Target, a GGDEF domain-containing protein from [Clostridium] hylemonae: MEKDRITKTPELRRGECEDDAYVCSDMEIISRELAEEGEIKGAYLQDYMSFRQIYRFVARGLERSKDSAYILLLTLDDQENGSPVLPEDKEELMELLYQVIKSELRSGDAFTQYSSSQYLLMVLSTSGENAVKIGERIRQGFNKVVSYQFELKLNIDSYPMHKVNH

Starting binder, an 88-residue minibinder: SEEIWRGLDKWERLVEEAERLARDPRSSRREVERAVSKARRQKRFLVRLIARVAMRVEPSPEVERTKKAVKARFYAIIARYYAVKATL

Here is the predicted structure of the unmutated complex.
Amino acid sequence: MEKDRITKTPELRRGECEDDAYVCSDMEIISRELAEEGEIKGAYLQDYMSFRQIYRFVARGLERSKDSAYILLLTLDDQENGSPVLPEDKEELMELLYQVIKSELRSGDAFTQYSSSQYLLMVLSTSGENAVKIGERIRQGFNKVVSYQFELKLNIDSYPMHKVNH
Amino acid sequence: SEEIWRGLDKWERLVEEAERLARDPRSSRREVERAVSKARRQKRFLVRLIARVAMRVEPSPEVERTKKAVKARFYAIIARYYAVKATL
């Protein structure tokens, strides 16, 4: 009777187990389902809804831990006195900015594209001075790769995370 | 790198094809739009390729000379690209 339960289960789930024991524990299956696939490099891009949920989770943790975290708002603006950048070119510049952000943030940080010209970054366990330094590293990296093509201004604002439920 | 120069050559040819179609009274608007779209896709590829190379190279006088030449060529082609796009 009890062996029938063991032989049926593993192939119906995507978290396959290939161990010699023929049976994976629930935790082995769960651990594989929770794990990220592939190589983990840099900060994790989130859709905005997921970013909001992460923000709320982190903000609650800040209440308990005396830790500090910051939001960076990155805005890609046209120069006021320059020619407007076409939407297709701004899209290409946002793709480049994505690569720079991913390279400069730590794997525990998160970011989202907030609009066609804006990213929000959540930088964890950092001071305000370090958040500004992170922002300046992003600006410098972006300018290094963009200098061939366009005149644009990358605006960076930083805001401390606060407990929202107060 | 030679990949950047080949990419610029391809992009220039795609822009020239779009220009040719735009001047031909027998061409439909859709035909010109498709040619411009092909040129745009090549532009996006070049922008990414140039950025990848720029991130990896160490500064040198030869690198700076090459960057200047690539930039000059890129600007010459993009001006023609924008001009054709503006006819749509």

The structures and outcomes below are all computed, not measured, and real binding may differ.

The binder meets the target mostly through its second and third helices. One half of the site is a strongly acidic target helix, with Glu88, Asp89, Glu91, Glu92 and Glu95 facing a row of binder lysines and arginines. The other half is more mixed: the target's Val145, Tyr148 and Gln149 offer greasy and aromatic surface, along with exposed backbone that can hydrogen bond. Each round tests one or two swaps against the parent sequence, which is the best design so far.

## Round 1: Tyr75 to Gln

Q: Would Tyr75 to Gln tighten or loosen the grip on the target?

A: Tighten it, by a large predicted margin, so Gln75 joins the parent sequence. This position is on the binder's third helix, where the tyrosine packs against the target's Tyr148 and Gln149. The glutamine gives up that packing, and its side chain hydrogen bonds to the backbone of the target's Gln149 instead. A likely reason is that a polar side chain suits exposed backbone better than a bulky ring does.

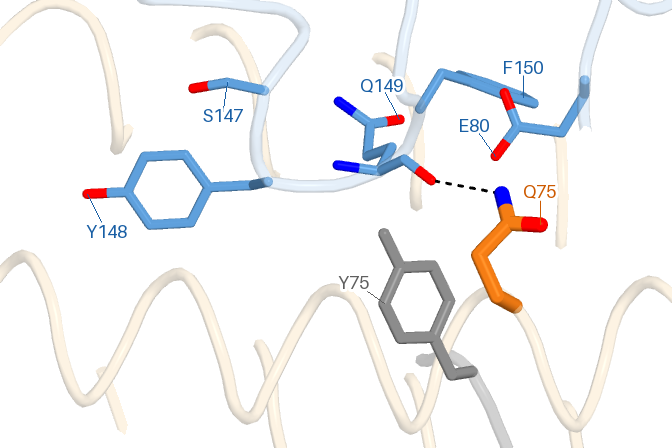
Tyr75 to Gln beside the target's Tyr148 and Gln149, with the old side chain in gray, the new one in orange and target residues in blue. Each close-up shows one of several predicted models, with close polar atoms joined by dashes; only those that persist from model to model count as bonds in the text.

## Round 2: Lys43 to Arg with Lys67 to Ile

Q: Label the Lys43 to Arg, Lys67 to Ile variant as gain, loss, or neutral with respect to binding.

A: Loss, and a large one by prediction; the parent sequence stays. In the parent, binder Lys43 forms salt bridges with the target's Glu88 and Asp89, while binder Lys67 lies against the target's Ser147 and Tyr148. The model can't place the double variant reliably, so there are no new contacts to read. Arginine keeps the positive charge at 43 and isoleucine removes one at 67, but the pair can't show which swap does the harm.

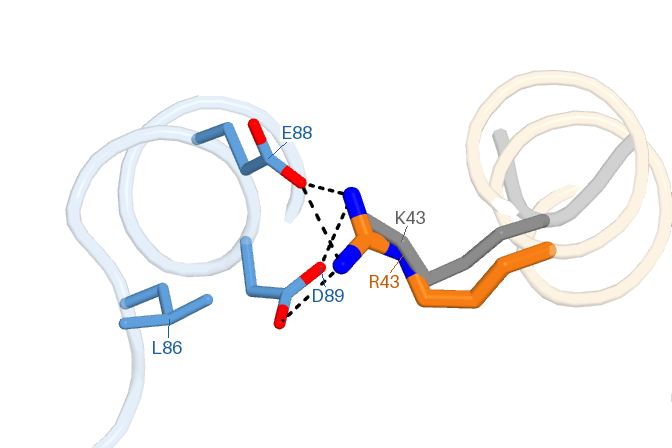
Lys43 to Arg near the target's Leu86, Glu88 and Asp89.

## Round 3: Val47 to Phe

Q: I was wondering whether you might tell me if the Val47 to Phe change makes this binder a weaker binder of the target.

A: Not weaker, just equivalent, as far as the model can tell, and the parent sequence is unchanged. Val47 sits mid-interface on the second helix, touching the target's Glu92 and Gln149. Phenylalanine keeps both contacts and reaches the target's Leu93 and Leu96 too. Nearby, though, binder Met55 loses a backbone hydrogen bond to the target's Lys144, and Lys67 stops packing on Ser147. Those losses may offset the extra greasy contact.

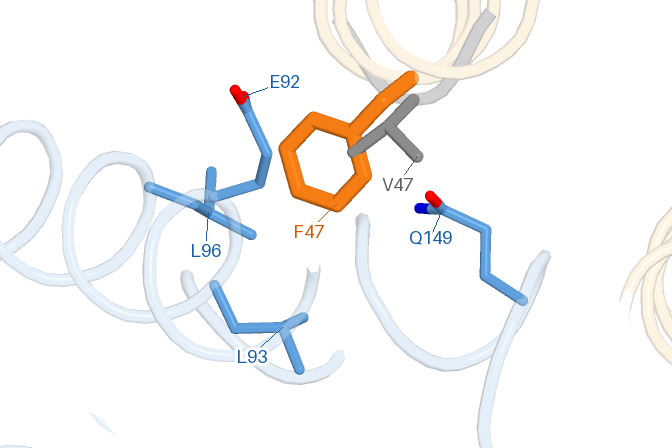
Val47 to Phe among the target's Glu92, Leu93, Leu96 and Gln149.

## Round 4: Ala51 to Leu with Lys71 to Asp

Q: Is Ala51 to Leu with Lys71 to Asp deleterious to binding of the target?

A: Yes, deleterious, with a large predicted drop, so the parent sequence stands. Binder Ala51 is a small residue against the target's Leu96. Binder Lys71 packs on the target's Tyr148 and Glu151 and forms a salt bridge with Glu151. The variant has no trustworthy predicted pose. Aspartate would put a negative charge where the lysine met a negative glutamate, a plausible source of trouble, but the larger leucine came along with it and could share the blame.

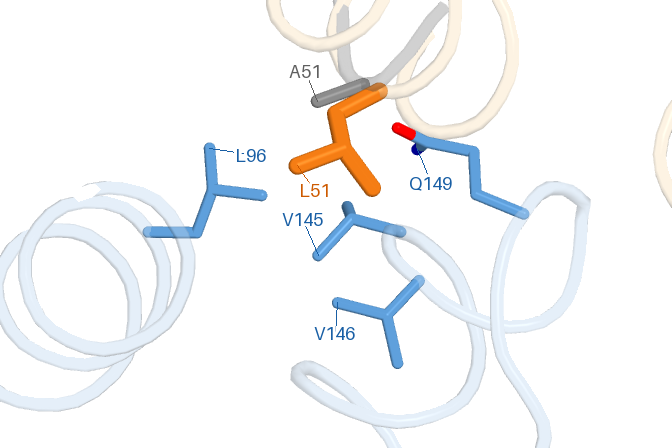
Ala51 to Leu laid onto the earlier design's pose, near the target's Leu96, Val145, Val146 and Gln149.

## Round 5: Val47 to Arg with Lys71 to Arg

Q: Any binding benefit from Val47 to Arg with Lys71 to Arg?

A: No benefit, no harm, on the model's reading; the parent sequence carries on. Arg47 adds salt bridges to the target's Asp89 and Glu92 and a hydrogen bond to Gln149. Arg71 keeps the lysine's salt bridge to the target's Glu151 and spreads over Gln149 and Phe150. Elsewhere, binder Arg48 loses its salt bridge to Glu92 and Ile50 its packing on Gln149. The new arginine at 47 may partly compete with neighboring positive residues for the same acidic partners.

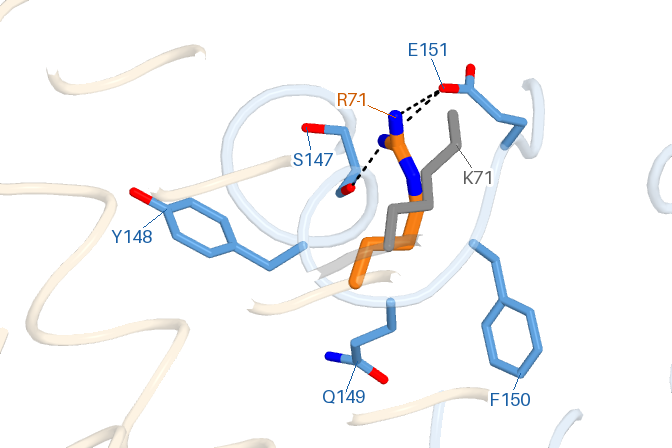
Lys71 to Arg against the target's Ser147, Tyr148, Gln149, Phe150 and Glu151.

## Round 6: Ala54 to Gly

Q: Would Ala54 to Gly tighten or loosen the grip on the target?

A: Neither, likely: the prediction puts it level with the parent sequence, which is kept. Ala54, on the second helix, packs lightly on the target's Tyr148. Glycine has no side chain to do so and leaves only faint contact with Tyr148 and Lys144. Since the alanine offers just one methyl group, there is probably little to lose.

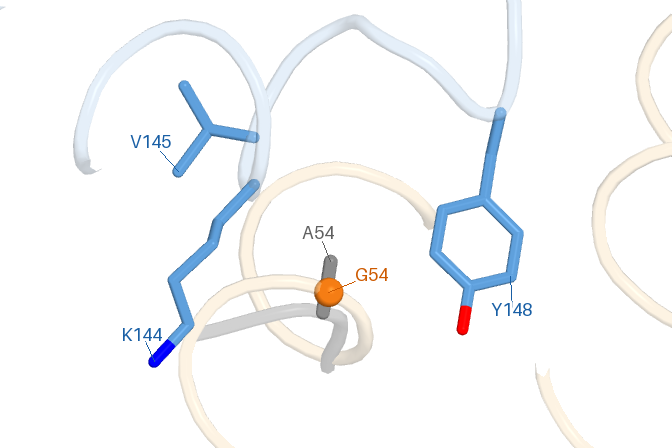
Ala54 to Gly near the target's Lys144, Val145 and Tyr148.

## Round 7: Val47 to Ile

Q: Label the Val47 to Ile variant as gain, loss, or neutral with respect to binding.

A: Gain, a clear one by prediction, and Ile47 enters the parent sequence. The isoleucine still packs on the target's Gln149, and its backbone now hydrogen bonds there too, though contact with Glu92 drops out. Binder Gln75 also comes to rest on the target's Glu80. Isoleucine is only slightly larger than valine and just as greasy, so the side chain itself hardly explains the gain.

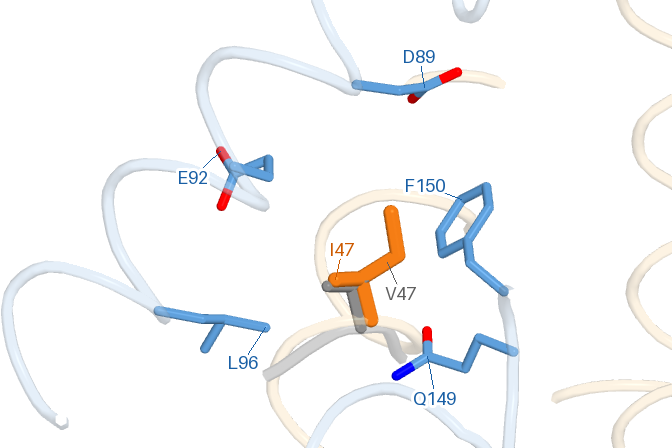
Val47 to Ile with the target's Asp89, Glu92, Leu96, Gln149 and Phe150.

## Round 8: Lys71 to Asn with Tyr81 to Phe

Q: I was wondering whether you might tell me if the Lys71 to Asn, Tyr81 to Phe change makes this binder a weaker binder of the target.

A: Yes, a much weaker binder, the model predicts, so the parent sequence holds. Asn71 loses the lysine's salt bridge to the target's Glu151 and its packing on Gln149 and Phe150, keeping only contacts with Tyr148. On the same helix, Tyr81 packs on the target's Glu88 and hydrogen bonds to it; Phe81 has no hydroxyl and makes only slight contact. Both swaps remove polar or charged partners for acidic residues, and their shares can't be separated.

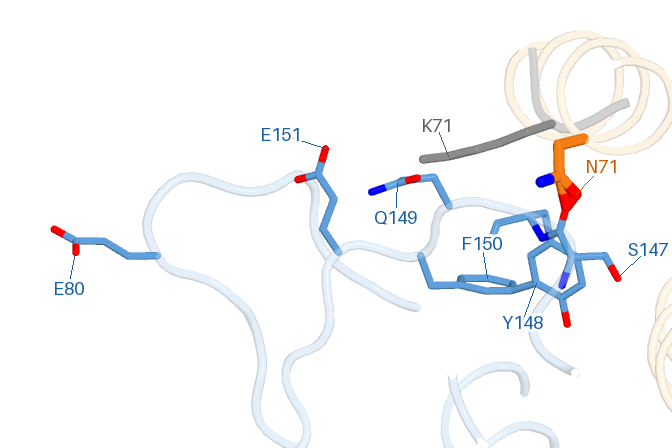
Lys71 to Asn near the target's Glu80, Ser147, Tyr148, Gln149, Phe150 and Glu151.

## Round 9: Lys43 to His with Lys71 to Met

Q: Is Lys43 to His with Lys71 to Met deleterious to binding of the target?

A: Yes, and severely so in the prediction; the parent sequence remains. His43 trades salt bridges with the target's Glu88 and Asp89 for a single hydrogen bond to Asp89. Met71 still packs along the target's Tyr148 to Glu151 stretch but can't form the salt bridge to Glu151. Weakened charge pairing is the likely theme, though the round doesn't say which position matters more.

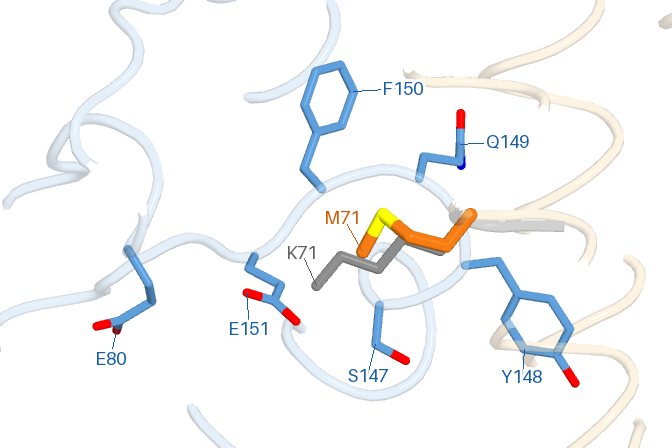
Lys71 to Met along the target's Glu80, Ser147, Tyr148, Gln149, Phe150 and Glu151.

## Round 10: Val63 to Arg

Q: Any binding benefit from Val63 to Arg?

A: None to speak of, and no harm: the two are predicted to be equivalent, and the parent sequence stays. Val63, at the edge of the site on the third helix, only grazes the target's Tyr148. The arginine does the same and finds no acidic partner, so its charge probably has nothing to work with.

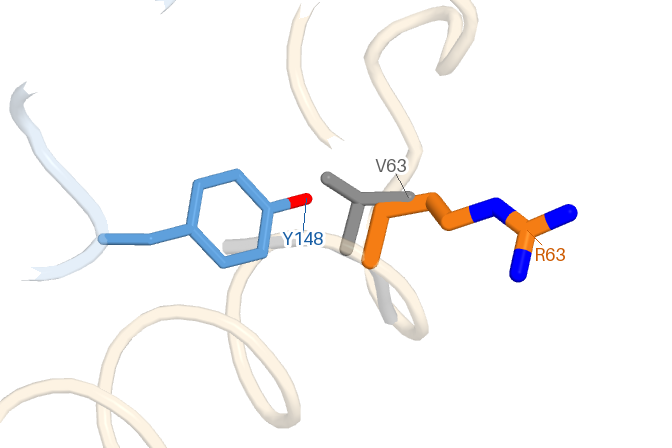
Val63 to Arg at the edge of the site, near the target's Tyr148.

## Round 11: Tyr81 to Arg

Q: Would Tyr81 to Arg tighten or loosen the grip on the target?

A: Loosen it, by a plain predicted margin, so the parent sequence keeps Tyr81. Arg81 does form a salt bridge with the target's Glu88, but the tyrosine's hydrogen bond and packing there are gone. Binder Tyr82 also loses its hydrogen bonds to the target's Asp89 and the backbone of Leu86. Binder Arg40 now pairs with Glu88 as well, so one more positive charge may add little to make up for the lost ring.

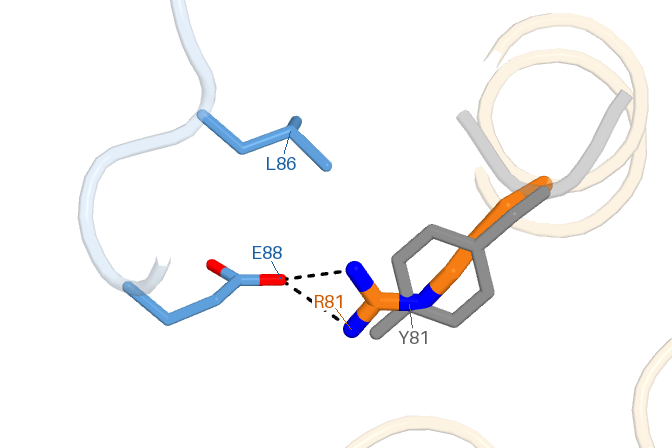
Tyr81 to Arg beside the target's Leu86 and Glu88.

## Round 12: Lys67 to Ile with Phe74 to Leu

Q: Label the Lys67 to Ile, Phe74 to Leu variant as gain, loss, or neutral with respect to binding.

A: Loss, a large one by prediction, leaving the parent sequence as it was. Ile67 holds on to the target's Tyr148 but drops Ser147. Leu74 still packs on the target's Gln149 but no longer on Phe150, where the parent's phenylalanine reached. Losing aromatic surface beside Phe150 may hurt, yet these modest changes don't fully account for so big a drop, and neither swap is tested alone.

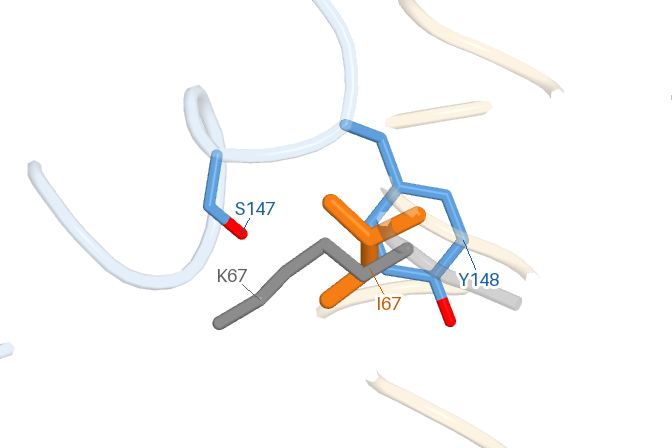
Lys67 to Ile near the target's Ser147 and Tyr148.

## Round 13: Ile50 to Gly with Ile78 to Arg

Q: I was wondering whether you might tell me if the Ile50 to Gly, Ile78 to Arg change makes this binder a weaker binder of the target.

A: Not weaker; stronger, by a plain predicted margin, and both swaps enter the parent sequence. Gly50 gives up the isoleucine's packing on the target's Tyr148 and Gln149. Arg78 swaps greasy contact with Phe150 for salt bridges to the target's Glu80 and Asp89. Binder Ile4, on the first helix, now packs on Tyr148. The new charge pairs are the likeliest help, but the swaps came together, so glycine's part is unknown.

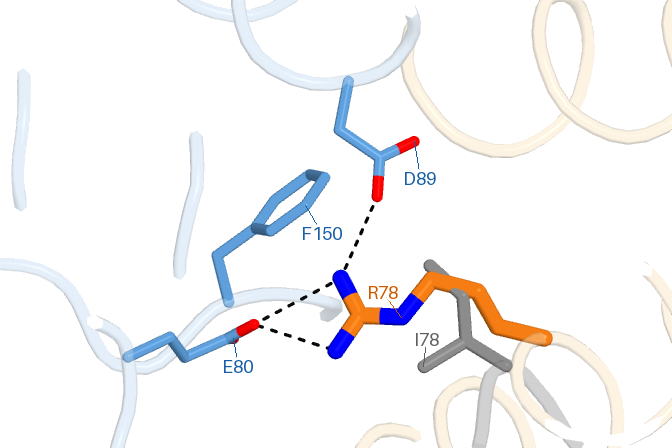
Ile78 to Arg near the target's Glu80, Asp89 and Phe150.

## Round 14: Leu46 to Ile

Q: Is Leu46 to Ile deleterious to binding of the target?

A: No, it is neutral by prediction, and the parent sequence keeps its leucine. Residue 46 touches the target through its own backbone, which hydrogen bonds to Gln149. That bond survives the swap, and the two side chains are similar in size and greasiness, so little difference is expected.

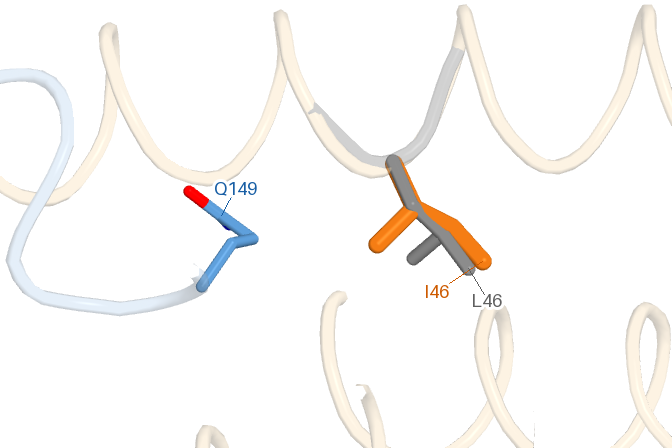
Leu46 to Ile beside the target's Gln149.

## Round 15: Val70 to Ala

Q: Any binding benefit from Val70 to Ala?

A: No benefit, no harm, according to the model, so the parent sequence is unchanged. Val70 packs on the target's Tyr148 from the third helix, and the smaller alanine scarcely reaches it. Binder Arg40 and Lys71 each lose a polar contact as well. The contacts alone would suggest a small loss, and they don't explain why none is predicted.

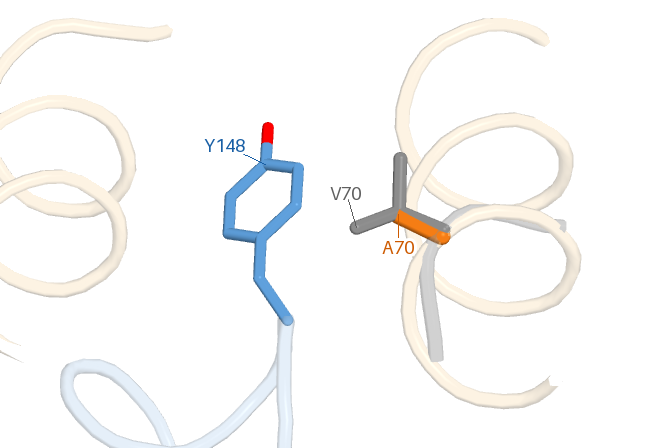
Val70 to Ala facing the target's Tyr148.

## Round 16: Arg40 to Gln with Tyr81 to Trp

Q: Would Arg40 to Gln with Tyr81 to Trp tighten or loosen the grip on the target?

A: Loosen it, plainly, in the prediction; the parent sequence stands. Gln40 still packs on the target's Glu88 but loses the arginine's salt bridge. Trp81 loses both the hydrogen bond and the packing on Glu88, leaving a faint touch on Leu86. Both swaps strip polar or charged contact from the same glutamate, which probably matters, though their effects can't be told apart.

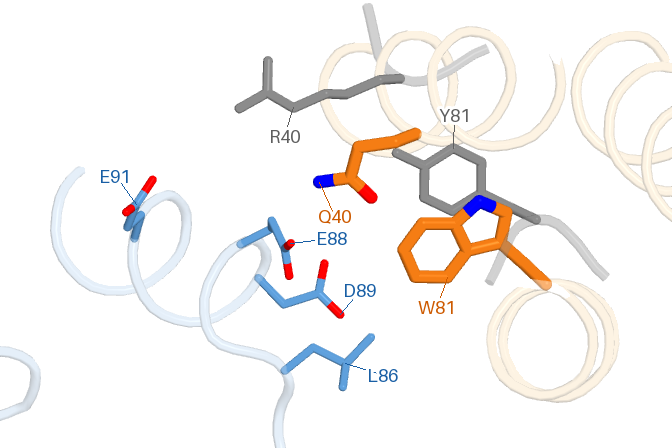
Arg40 to Gln and Tyr81 to Trp around the target's Leu86, Glu88, Asp89 and Glu91.

## Where the design ends up

The best predicted design is the parent sequence from round 13, with Ile47, Gly50, Gln75 and Arg78. It is predicted to be far better than the start.

Final binder: SEEIWRGLDKWERLVEEAERLARDPRSSRREVERAVSKARRQKRFLIRLGARVAMRVEPSPEVERTKKAVKARFQAIRARYYAVKATL

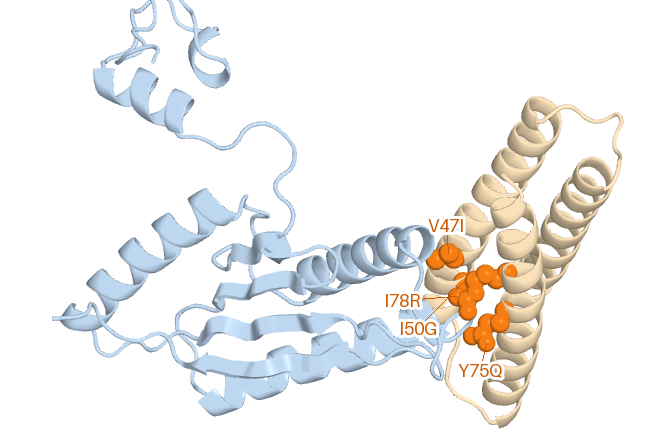
The whole final complex, with the target in pale blue, the binder in pale orange and the side chains that differ from the start as orange spheres.

## What this target wants from a binder

The predictions favor positive side chains facing the target's acidic helix. Binder Arg40, Lys43, Arg44, Arg48 and Lys85 all pair with acids there, and Arg78 bridges Glu80 and Asp89. More charge isn't automatically better, as arginines at 47 and 63 show.

Position 81 favors tyrosine, which offers a ring and a hydroxyl together. Arginine does worse there alone, and phenylalanine and tryptophan sit in losing pairs.

Position 75 wants a polar side chain that can reach the backbone of the target's Gln149. Position 47 accepts several side chains, with isoleucine the best of those tried.

At 71, a positive charge near the target's Glu151 looks worth keeping: arginine is tolerated in a pair, while aspartate, asparagine and methionine all appear in heavily losing ones. Lys43, Lys67, Ala51 and Phe74 are also safer left alone, though their swaps were never tested singly. Positions 46, 54, 63 and 70 look forgiving of the single changes tried.